User: The target is shikimate kinase from Alkalibacillus.

Target sequence: MTTIALIGFMGSGKTTIGQRLARSMEIPFVDTDDEIVNRVGMSVPEIFDHFGEQYFRSVESEILKSLSKKKCVVATGGGIIKLDTNRQMLRSDDFLTVWLDLTFDTVMKRIANDESRPLWNQDVEKRMSLFNSRQALYDDSSHFSVNVDGQPVEELIEEIKRYIYSYTMFGTKRQSDENR

Starting antibody Fv, numbered sequentially along each chain: VH: QVQLTESGPGLVAPSQSLSITCTVSGFSLKMISVHWVRQPPGKGLEWLVVIPSNGTKKYNSALKSRLSISKDNSKSQVFLKMNSLQTDDTAMYYCARIGGGGYWGQGTTLTVSS VL: DIELTQSPATLSVTPGDSVSLSCRASQSISRYLHWYQQKSHESPRLLIKYAKELESGIPSRFSGSGSGTDFTLSINSVETEDFGMYFCQQRLGWAITFGGGTKLEIK

Structure prediction before any mutation:
């Protein structure tokens, strides 16, 4: 089993679902933003302020690469799909990448007043433009997606596990032969 | 293995409407985006529409007034509906999963003729 | 909307020749340009994604280059199985545009 990567727009529940999924599967959980903070020694906004986005993305890529084939659940930042190299890794056999998909309406319900996200703190048209610009990138970067609109987290976890199992059966034809 | 299989009526008269079906197997339809693309005989590819997993549809703006897309996840089927057919709608029609690895159906031919 | 212009429309070559096919976008699409091969009576086959990333199982004689508006597909030492149609495709967002195609045919 490869590393399970969760991608999706802000408000999709990557950390909450990721922690619960990892616990249910009895494998480690990693958050890429937490790993970046730990490596650099400062918060994400401070990294952007002191070193800029290009530096942040370079560290993010290095951390994503280090998580290849680690048999863990990884919650990623919403912008991880901006770099070509990250998208290439997420689509490779080193990862099983799940897009936690939601509608713009659900994003607005969940984080409309969240001022802690700099790219989100703008008018509705710019928020929608940000959302729309990323949807195709999440689709291109994922092996499959799960709709998170209006579902209890417990049901989402079991649905994601079923899909991981189904994908593994189609991606590893001879896995059972190794046990003879 | 993900498979996409198109089926349709083959021959339809001008001005009528049609429905073409894409059946998806080997993977859950609710987990993927599905595109429709057509190719007139001897010509290039023209993108028609996508239905993403969340159902937020996007259409080719030139054809939007004549197209609709829907799906039935329980039957693993995507439906393309096209109204006001004309002879220049004659083409091979493909369904495809373009995100997540690039899978195409074999296509189904639609001929629009009197 | 974004238009893709492919040139030449037809390219006649002898097996063993090296060739380059052009795709030009009406506005910048960064590296969100993909190349497809389509042989007679077959569905399109993805060759190259994101301008230069070779798809698994595609021979190394295929390569891609470019960014922004100008993109090139190169075939080093054309083989008989390479004859057919080649399409570029952009996907900056959900809407997809295909180029008009280049026919690679035997001289």
């Amino acid at each position: 089993m490869t590393t399970i990567a969760l991608i999706g727009f802000m408000g999709s529940g990557k950390t909450t679902i990721g922690q619960r999924l990892a616990r249910s599967m009895e494998i480690p959980f990693v958050d890429t933003d937490d790993e970046i903070v730990n490596r650099v020694g400062m918060s994400v906004p401070e990294i952007f302020d002191h070193f800029g986005e290009q530096y942040f993305r370079s560290v993010e890529s290095e951390i994503l690469k280090s998580l290849s084939k680690k048999k863990c659940v990884v919650a990623t930042g919403g912008g991880i799909i901006k770099l070509d190299t990250n998208r290439q890794m997420l689509r490779s056999d080193d990862f099983l990448t799940v897009w936690l998909d939601l509608t713009f309406d659900t994003v607005m319900k969940r984080i409309a007043n969240d001022e802690s996200r700099p790219l989100w703190n703008q008018d509705v048209e710019k928020r929608m433009s940000l959302f729309n610009s990323r949807q195709a990138l999440y689709d291109d970067s994922s092996h499959f997606s799960v709709n998170v609109d209006g579902q209890p987290v417990e049901e989402l976890i079991e649905e994601i596990k079923r899909y991981i199992y189904s994908y593994t059966m189609f991606g590893t034809k001879r896995q059972s032969d190794e046990n003879r | 293995q993900v498979q996409l299989t198109e089926s349709g009526p083959g021959l339809v008269a001008p001005s009528q409407s049609l429905s073409i079906t894409c059946t998806v197997s080997g993977f859950s339809l609710k987990m993927i985006s599905v595109h429709w693309v057509r190719q007139p005989p001897g010509k290039g590819l023209e993108w028609l529409v996508v239905i993403p997993s969340n159902g937020t549809k996007k259409y080719n703006s030139a054809l939007k007034s004549r197209l609709s897309i829907s799906k039935d996840n329980s039957k693993s089927q995507v439906f393309l509906k096209m109204n006001s057919l004309q002879t220049d709608d004659t083409a091979m029609y493909y369904c495809a999963r373009i995100g997540g690895g690039g899978y195409w159906g074999q296509g189904t031919t639609l001929t629009v003729s009197s | 909307d974004i238009e893709l212009t492919q040139s030449p429309a037809t390219l006649s070559v002898t097996p063993g020749d090296s060739v380059s096919l052009s795709c030009r976008a009406s506005q910048s699409i960064s590296r969100y340009l993909h190349w497809y091969q389509q042989k007679s009576h077959e569905s399109p086959r993805l060759l190259i994604k994101y301008a230069k990333e070779l798809e698994s199982g595609i021979p190394s004689r295929f390569s891609g280059s470019g960014s922004g508006t100008d993109f090139t597909l190169s075939i080093n030492s054309v083989e008989t199985e390479d004859f057919g149609m080649y399409f570029c495709q952009q996907r900056l967002g959900w809407a997809i545009t295909f180029g008009g195609g280049t026919k690679l045919e035997i001289k």

All structures and binding outcomes here are computer predictions rather than measurements.

What does VH M31I do?

Advisor: VH Met31, in CDR-H1, has no assignable contacts, because the starting design cannot be placed reliably on the target. The variant is expected to be a weaker binder. Its placement is also uncertain, so the cause is unclear and the swap is dropped.

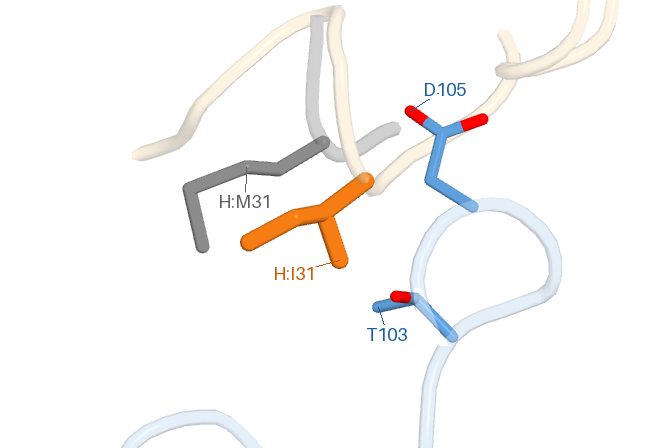
VH M31I near target Thr103 and Asp105, with the old binder overlaid on the new pose, the old side chain gray, the new one orange and target residues blue. Here and below, any dashes link polar atoms that lie close in one sampled model; only those that persist from model to model count as bonds in the text.

User: What about VH M31L + VH G100A + VL W94Y?

Advisor: These lie in CDR-H1, CDR-H3 and CDR-L3, still without known partners. Weaker binding than the start is predicted. No dependable pose emerges and no single swap can be blamed, so the starting sequence stays.

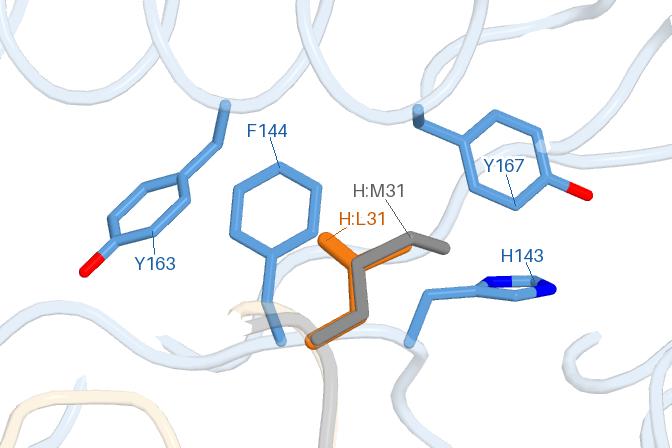
VH M31L near target His143, Phe144, Tyr163 and Tyr167, with the old binder overlaid on the new pose.

User: And VH I98R?

Advisor: VH Ile98 is a hydrophobic CDR-H3 residue, likewise without defined contacts. This variant is expected to be a stronger binder and becomes the working design. A credible pose appears, with Arg98 hydrogen-bonding to the backbone of target Ser142. Arginine's long side chain probably anchors the loop by donating hydrogen bonds, which isoleucine's cannot do.

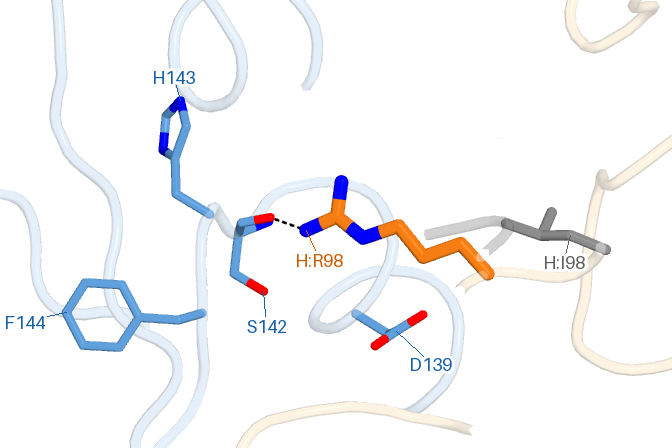
VH I98R with target Asp139, Ser142, His143 and Phe144.

User: How does VH R98Q compare?

Advisor: It replaces the arginine bonded to target Ser142. The prediction is a much weaker binder, with no reliable pose. Glutamine can donate hydrogen bonds but is shorter and neutral, suggesting that reach or charge matters. Arg98 stays.

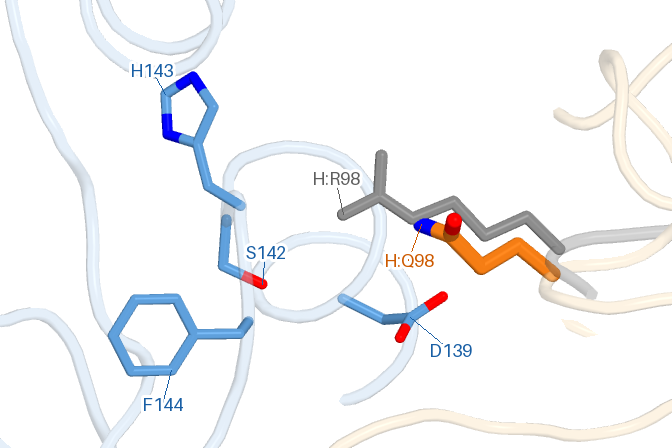
VH R98Q overlaid on the earlier pose, with target Asp139, Ser142, His143 and Phe144.

User: What happens with VL E55L?

Advisor: VL Glu55, in CDR-L2, has no consistent contact with the target. Leucine is expected to make a far weaker binder, and the pose becomes uncertain. Direct contacts don't explain this. Glutamate is retained.

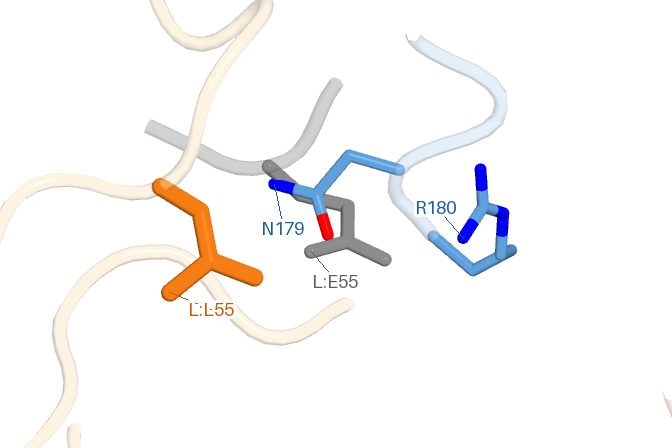
VL E55L with target Asn179 and Arg180.

User: And VH N54S?

Advisor: VH Asn54, in CDR-H2, hydrogen-bonds through its backbone to target Asp101, and also bonds to the backbone of target Leu102. Predicted binding is stronger, so serine joins the working design. Only the Asp101 bond remains, but VH Phe27 now rests against target Tyr167, and VH Met31 trades target Glu159 for Phe144. The smaller residue may let CDR-H1 settle onto these aromatic rings.

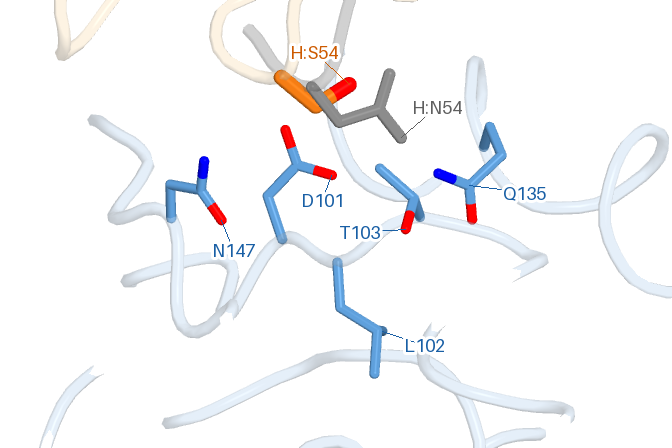
VH N54S with target Asp101, Leu102, Thr103 and Asn147.

User: What about VH M31L + VL E53N?

Advisor: VH Met31 lies against target Phe144 and Tyr163 and forms backbone hydrogen bonds with Ser145. VL Glu53, in CDR-L2, makes a salt bridge with target Arg91. A much weaker binder is expected, with no trustworthy pose, and neither swap is kept. Branched leucine may fit the rings poorly, while neutral asparagine cannot form the salt bridge. Either could be responsible.

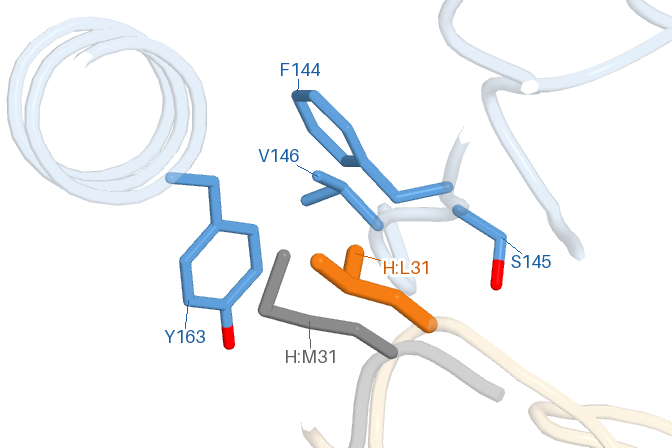
VH M31L overlaid on the earlier pose, with target Phe144, Ser145, Val146 and Tyr163.

User: And VL R31Q + VL Y50V?

Advisor: VL Arg31, in CDR-L1, forms a salt bridge with target Asp84 and a hydrogen bond with Gln88. VL Tyr50, in CDR-L2, sits against target Arg91 and Asp140, hydrogen-bonding to the latter. Predicted binding falls sharply, so both swaps are discarded. The pose is no longer dependable, plausibly because a charge, a ring and a hydroxyl all vanish from this polar patch.

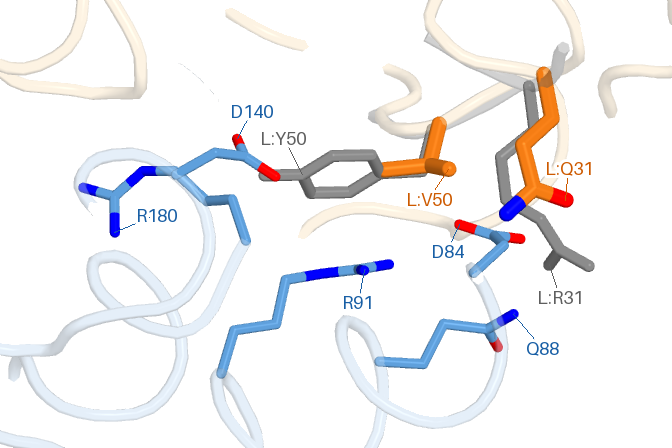
VL R31Q + VL Y50V overlaid on the earlier pose, with target Asp84, Gln88, Arg91 and Asp140.

User: What does VH P52K do?

Advisor: VH Pro52, in CDR-H2, has no lasting target contact. The variant is expected to be a far weaker binder and lacks a reliable pose. Contacts offer no explanation, though proline's rigidity may shape the loop. Proline stays.

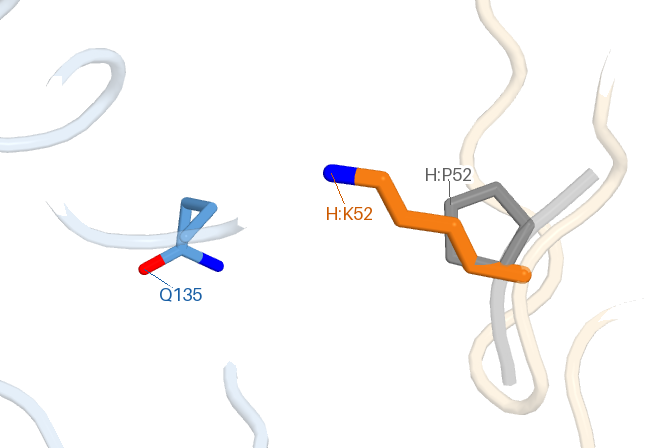
VH P52K overlaid on the earlier pose, with target Gln135.

User: How about VH M31H + VL Y32K + VL E55Y?

Advisor: VH Met31 contacts target Phe144, Ser145 and Tyr163. VL Tyr32, in CDR-L1, hydrogen-bonds to target Asp84 and Arg87 and leans on Arg87, while VL Glu55 has no steady partner. Much weaker binding is predicted, without a clear pose, and the working design stands. Histidine may suit the aromatic patch poorly, and lysine could repel Arg87, but the effects cannot be separated.

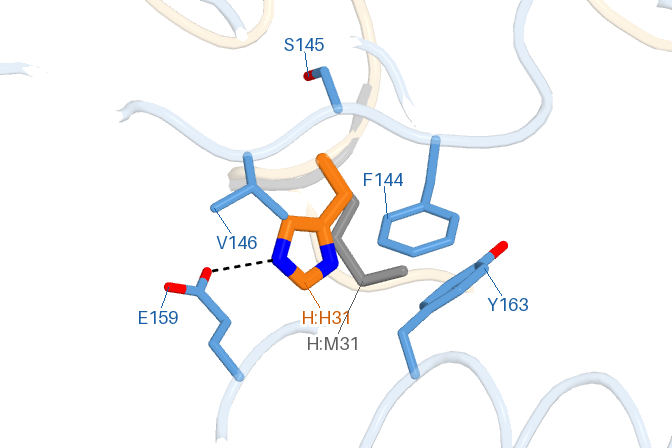
VH M31H with target Phe144, Ser145, Glu159 and Tyr163.

User: And VH G100V + VH Y103F + VL G93V?

Advisor: VH Gly100 and Tyr103, in CDR-H3, have no regular target contacts, and VL Gly93, in CDR-L3, grazes target Ala136. The combination is expected to be a stronger binder, and all three carry forward. Val100 brushes target His143, Phe103 has no steady partner, and Val93 still grazes Ala136.

Elsewhere, VH Pro52 gains packing on target Trp99, and VH Ser53 engages target Asp101 and Ser145, while VH Arg98 loses a bond to the backbone of target Asp139. Replacing glycines may stiffen the loops and improve the fit, but no swap can be credited alone.

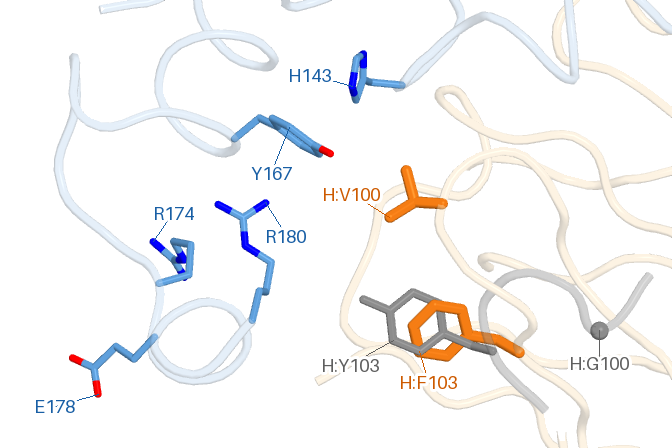
VH G100V + VH Y103F with target His143, Tyr167 and Arg174.

User: What about VL R91T?

Advisor: VL Arg91, in CDR-L3, only skims target Ala136 and Asp140. Threonine gives a stronger predicted binder and enters the working design. It just brushes Ala136, while VL Tyr32 gains packing on target Leu137 and loses its hydrogen bond to Asp84. Removing a bulky, little-used side chain may give that tyrosine room to settle.

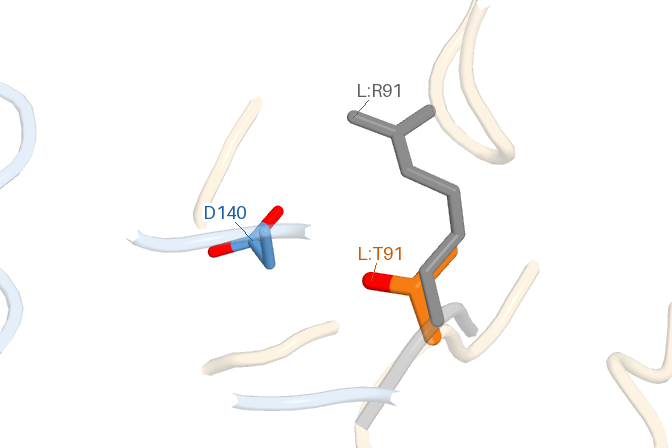
VL R91T with target Asp140.

User: And VH F27V + VH H35N + VH S54Y?

Advisor: In CDR-H1, Phe27 rests on target Phe144 and Tyr167, and His35 lightly touches target Asp139. VH Ser54 nestles against target Asp101 and Leu102, hydrogen-bonding to Asp101. This variant is expected to be a much weaker binder and is set aside.

Val27 and Asn35 have no steady contacts, and Tyr54 reaches target Asn147 and Asp149 instead. Also lost are VH Lys30's salt bridge to target Glu159, a VH Met31 bond to Ser145 and VH Pro52's packing on Trp99. Lost aromatic packing and added bulk at 54 may both contribute.

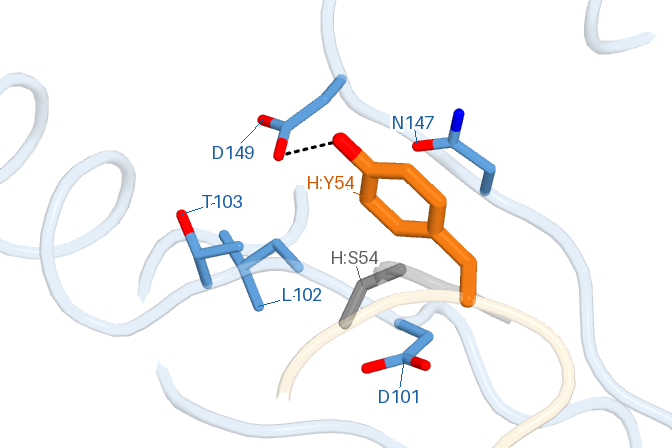
VH S54Y with target Asp101, Leu102, Asn147 and Asp149.

User: What happens with VH R98S?

Advisor: Here VH Arg98 hydrogen-bonds to the backbone of target Asp140 and Ser142. Serine is predicted to weaken binding greatly, leaving no reliable pose, so arginine remains. Like isoleucine and glutamine, serine lacks the long, charged side chain this site seems to need.

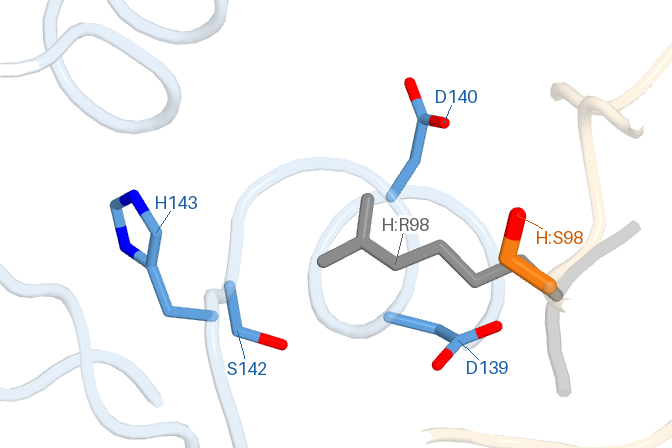
VH R98S overlaid on the earlier pose, with target Asp139, Asp140, Ser142 and His143.

User: And VH S53T + VH K58Y?

Advisor: Both are in CDR-H2. Ser53 hydrogen-bonds to target Asp101 and Ser145 and lies along residues 145 to 147, while Lys58 has no stable partner. The pair is expected to make a stronger binder and is kept.

Thr53 gives up the Ser145 bond but adds bonds to target Asp101 and the Asn147 backbone. Tyr58 hydrogen-bonds to target Asn132 and lies against Gln135. VL Glu55 gains a salt bridge with target Arg174, though that arginine also nears the like-charged VL Lys49. The VH Lys30 bridge to target Glu159 and the VH Arg98 bond to Asp140 are absent. Broader CDR-H2 contact probably helps, though either swap could account for it.

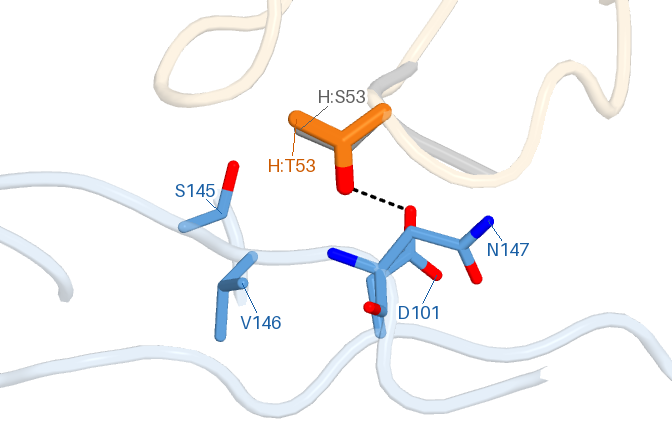
VH S53T with target Asp101, Ser145, Val146 and Asn147.

User: Which design comes out best?

Advisor: This last one, which carries VH S53T + N54S + K58Y + I98R + G100V + Y103F and VL R91T + G93V. It is expected to be a far stronger binder than the start, with a confidently modelled interface.

Its sequence is: VH: QVQLTESGPGLVAPSQSLSITCTVSGFSLKMISVHWVRQPPGKGLEWLVVIPTSGTKYYNSALKSRLSISKDNSKSQVFLKMNSLQTDDTAMYYCARRGVGGFWGQGTTLTVSS VL: DIELTQSPATLSVTPGDSVSLSCRASQSISRYLHWYQQKSHESPRLLIKYAKELESGIPSRFSGSGSGTDFTLSINSVETEDFGMYFCQQTLVWAITFGGGTKLEIK

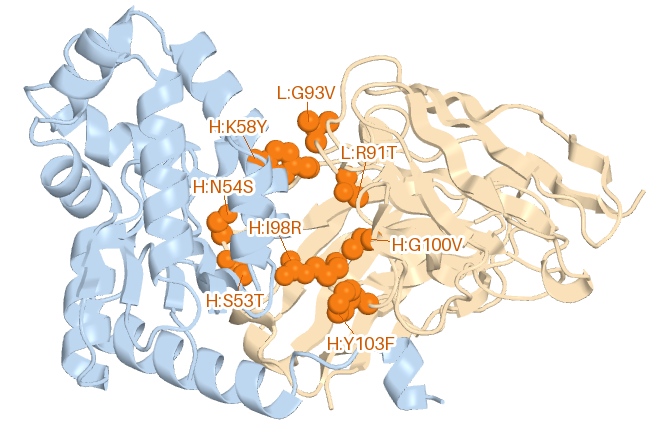
The final complex, with the target pale blue, the binder pale orange and side chains that differ from the start as orange spheres.

User: What does this target want from a binder?

Advisor: Most clearly, the predictions favor arginine at VH 98, which in the final design bonds to the backbone of target Asp139, Ser142 and His143. They also favor hydrophobic VH Phe27 and Met31 against the aromatic patch of target Phe144, Tyr163, Tyr167 and Phe170. In CDR-H2, they favor proline at 52, small hydroxyl-bearing residues at 53 and 54 beside target Asp101, and tyrosine at 58 near Asn132.

On VL, they favor complementary charges: Arg31 with target Asp84, Glu53 with target Arg91 and Glu55 with target Arg174. VL Tyr32 and Tyr50 supply packing and hydrogen bonds, and threonine is preferred to arginine at VL 91. Many of these positions changed only in combination, so their individual importance is less certain.

The predictions argue against shortening or neutralizing VH Arg98, adding bulk at VH 54, stripping out interface rings or paired charges, and assuming that a residue without target contacts is free to change.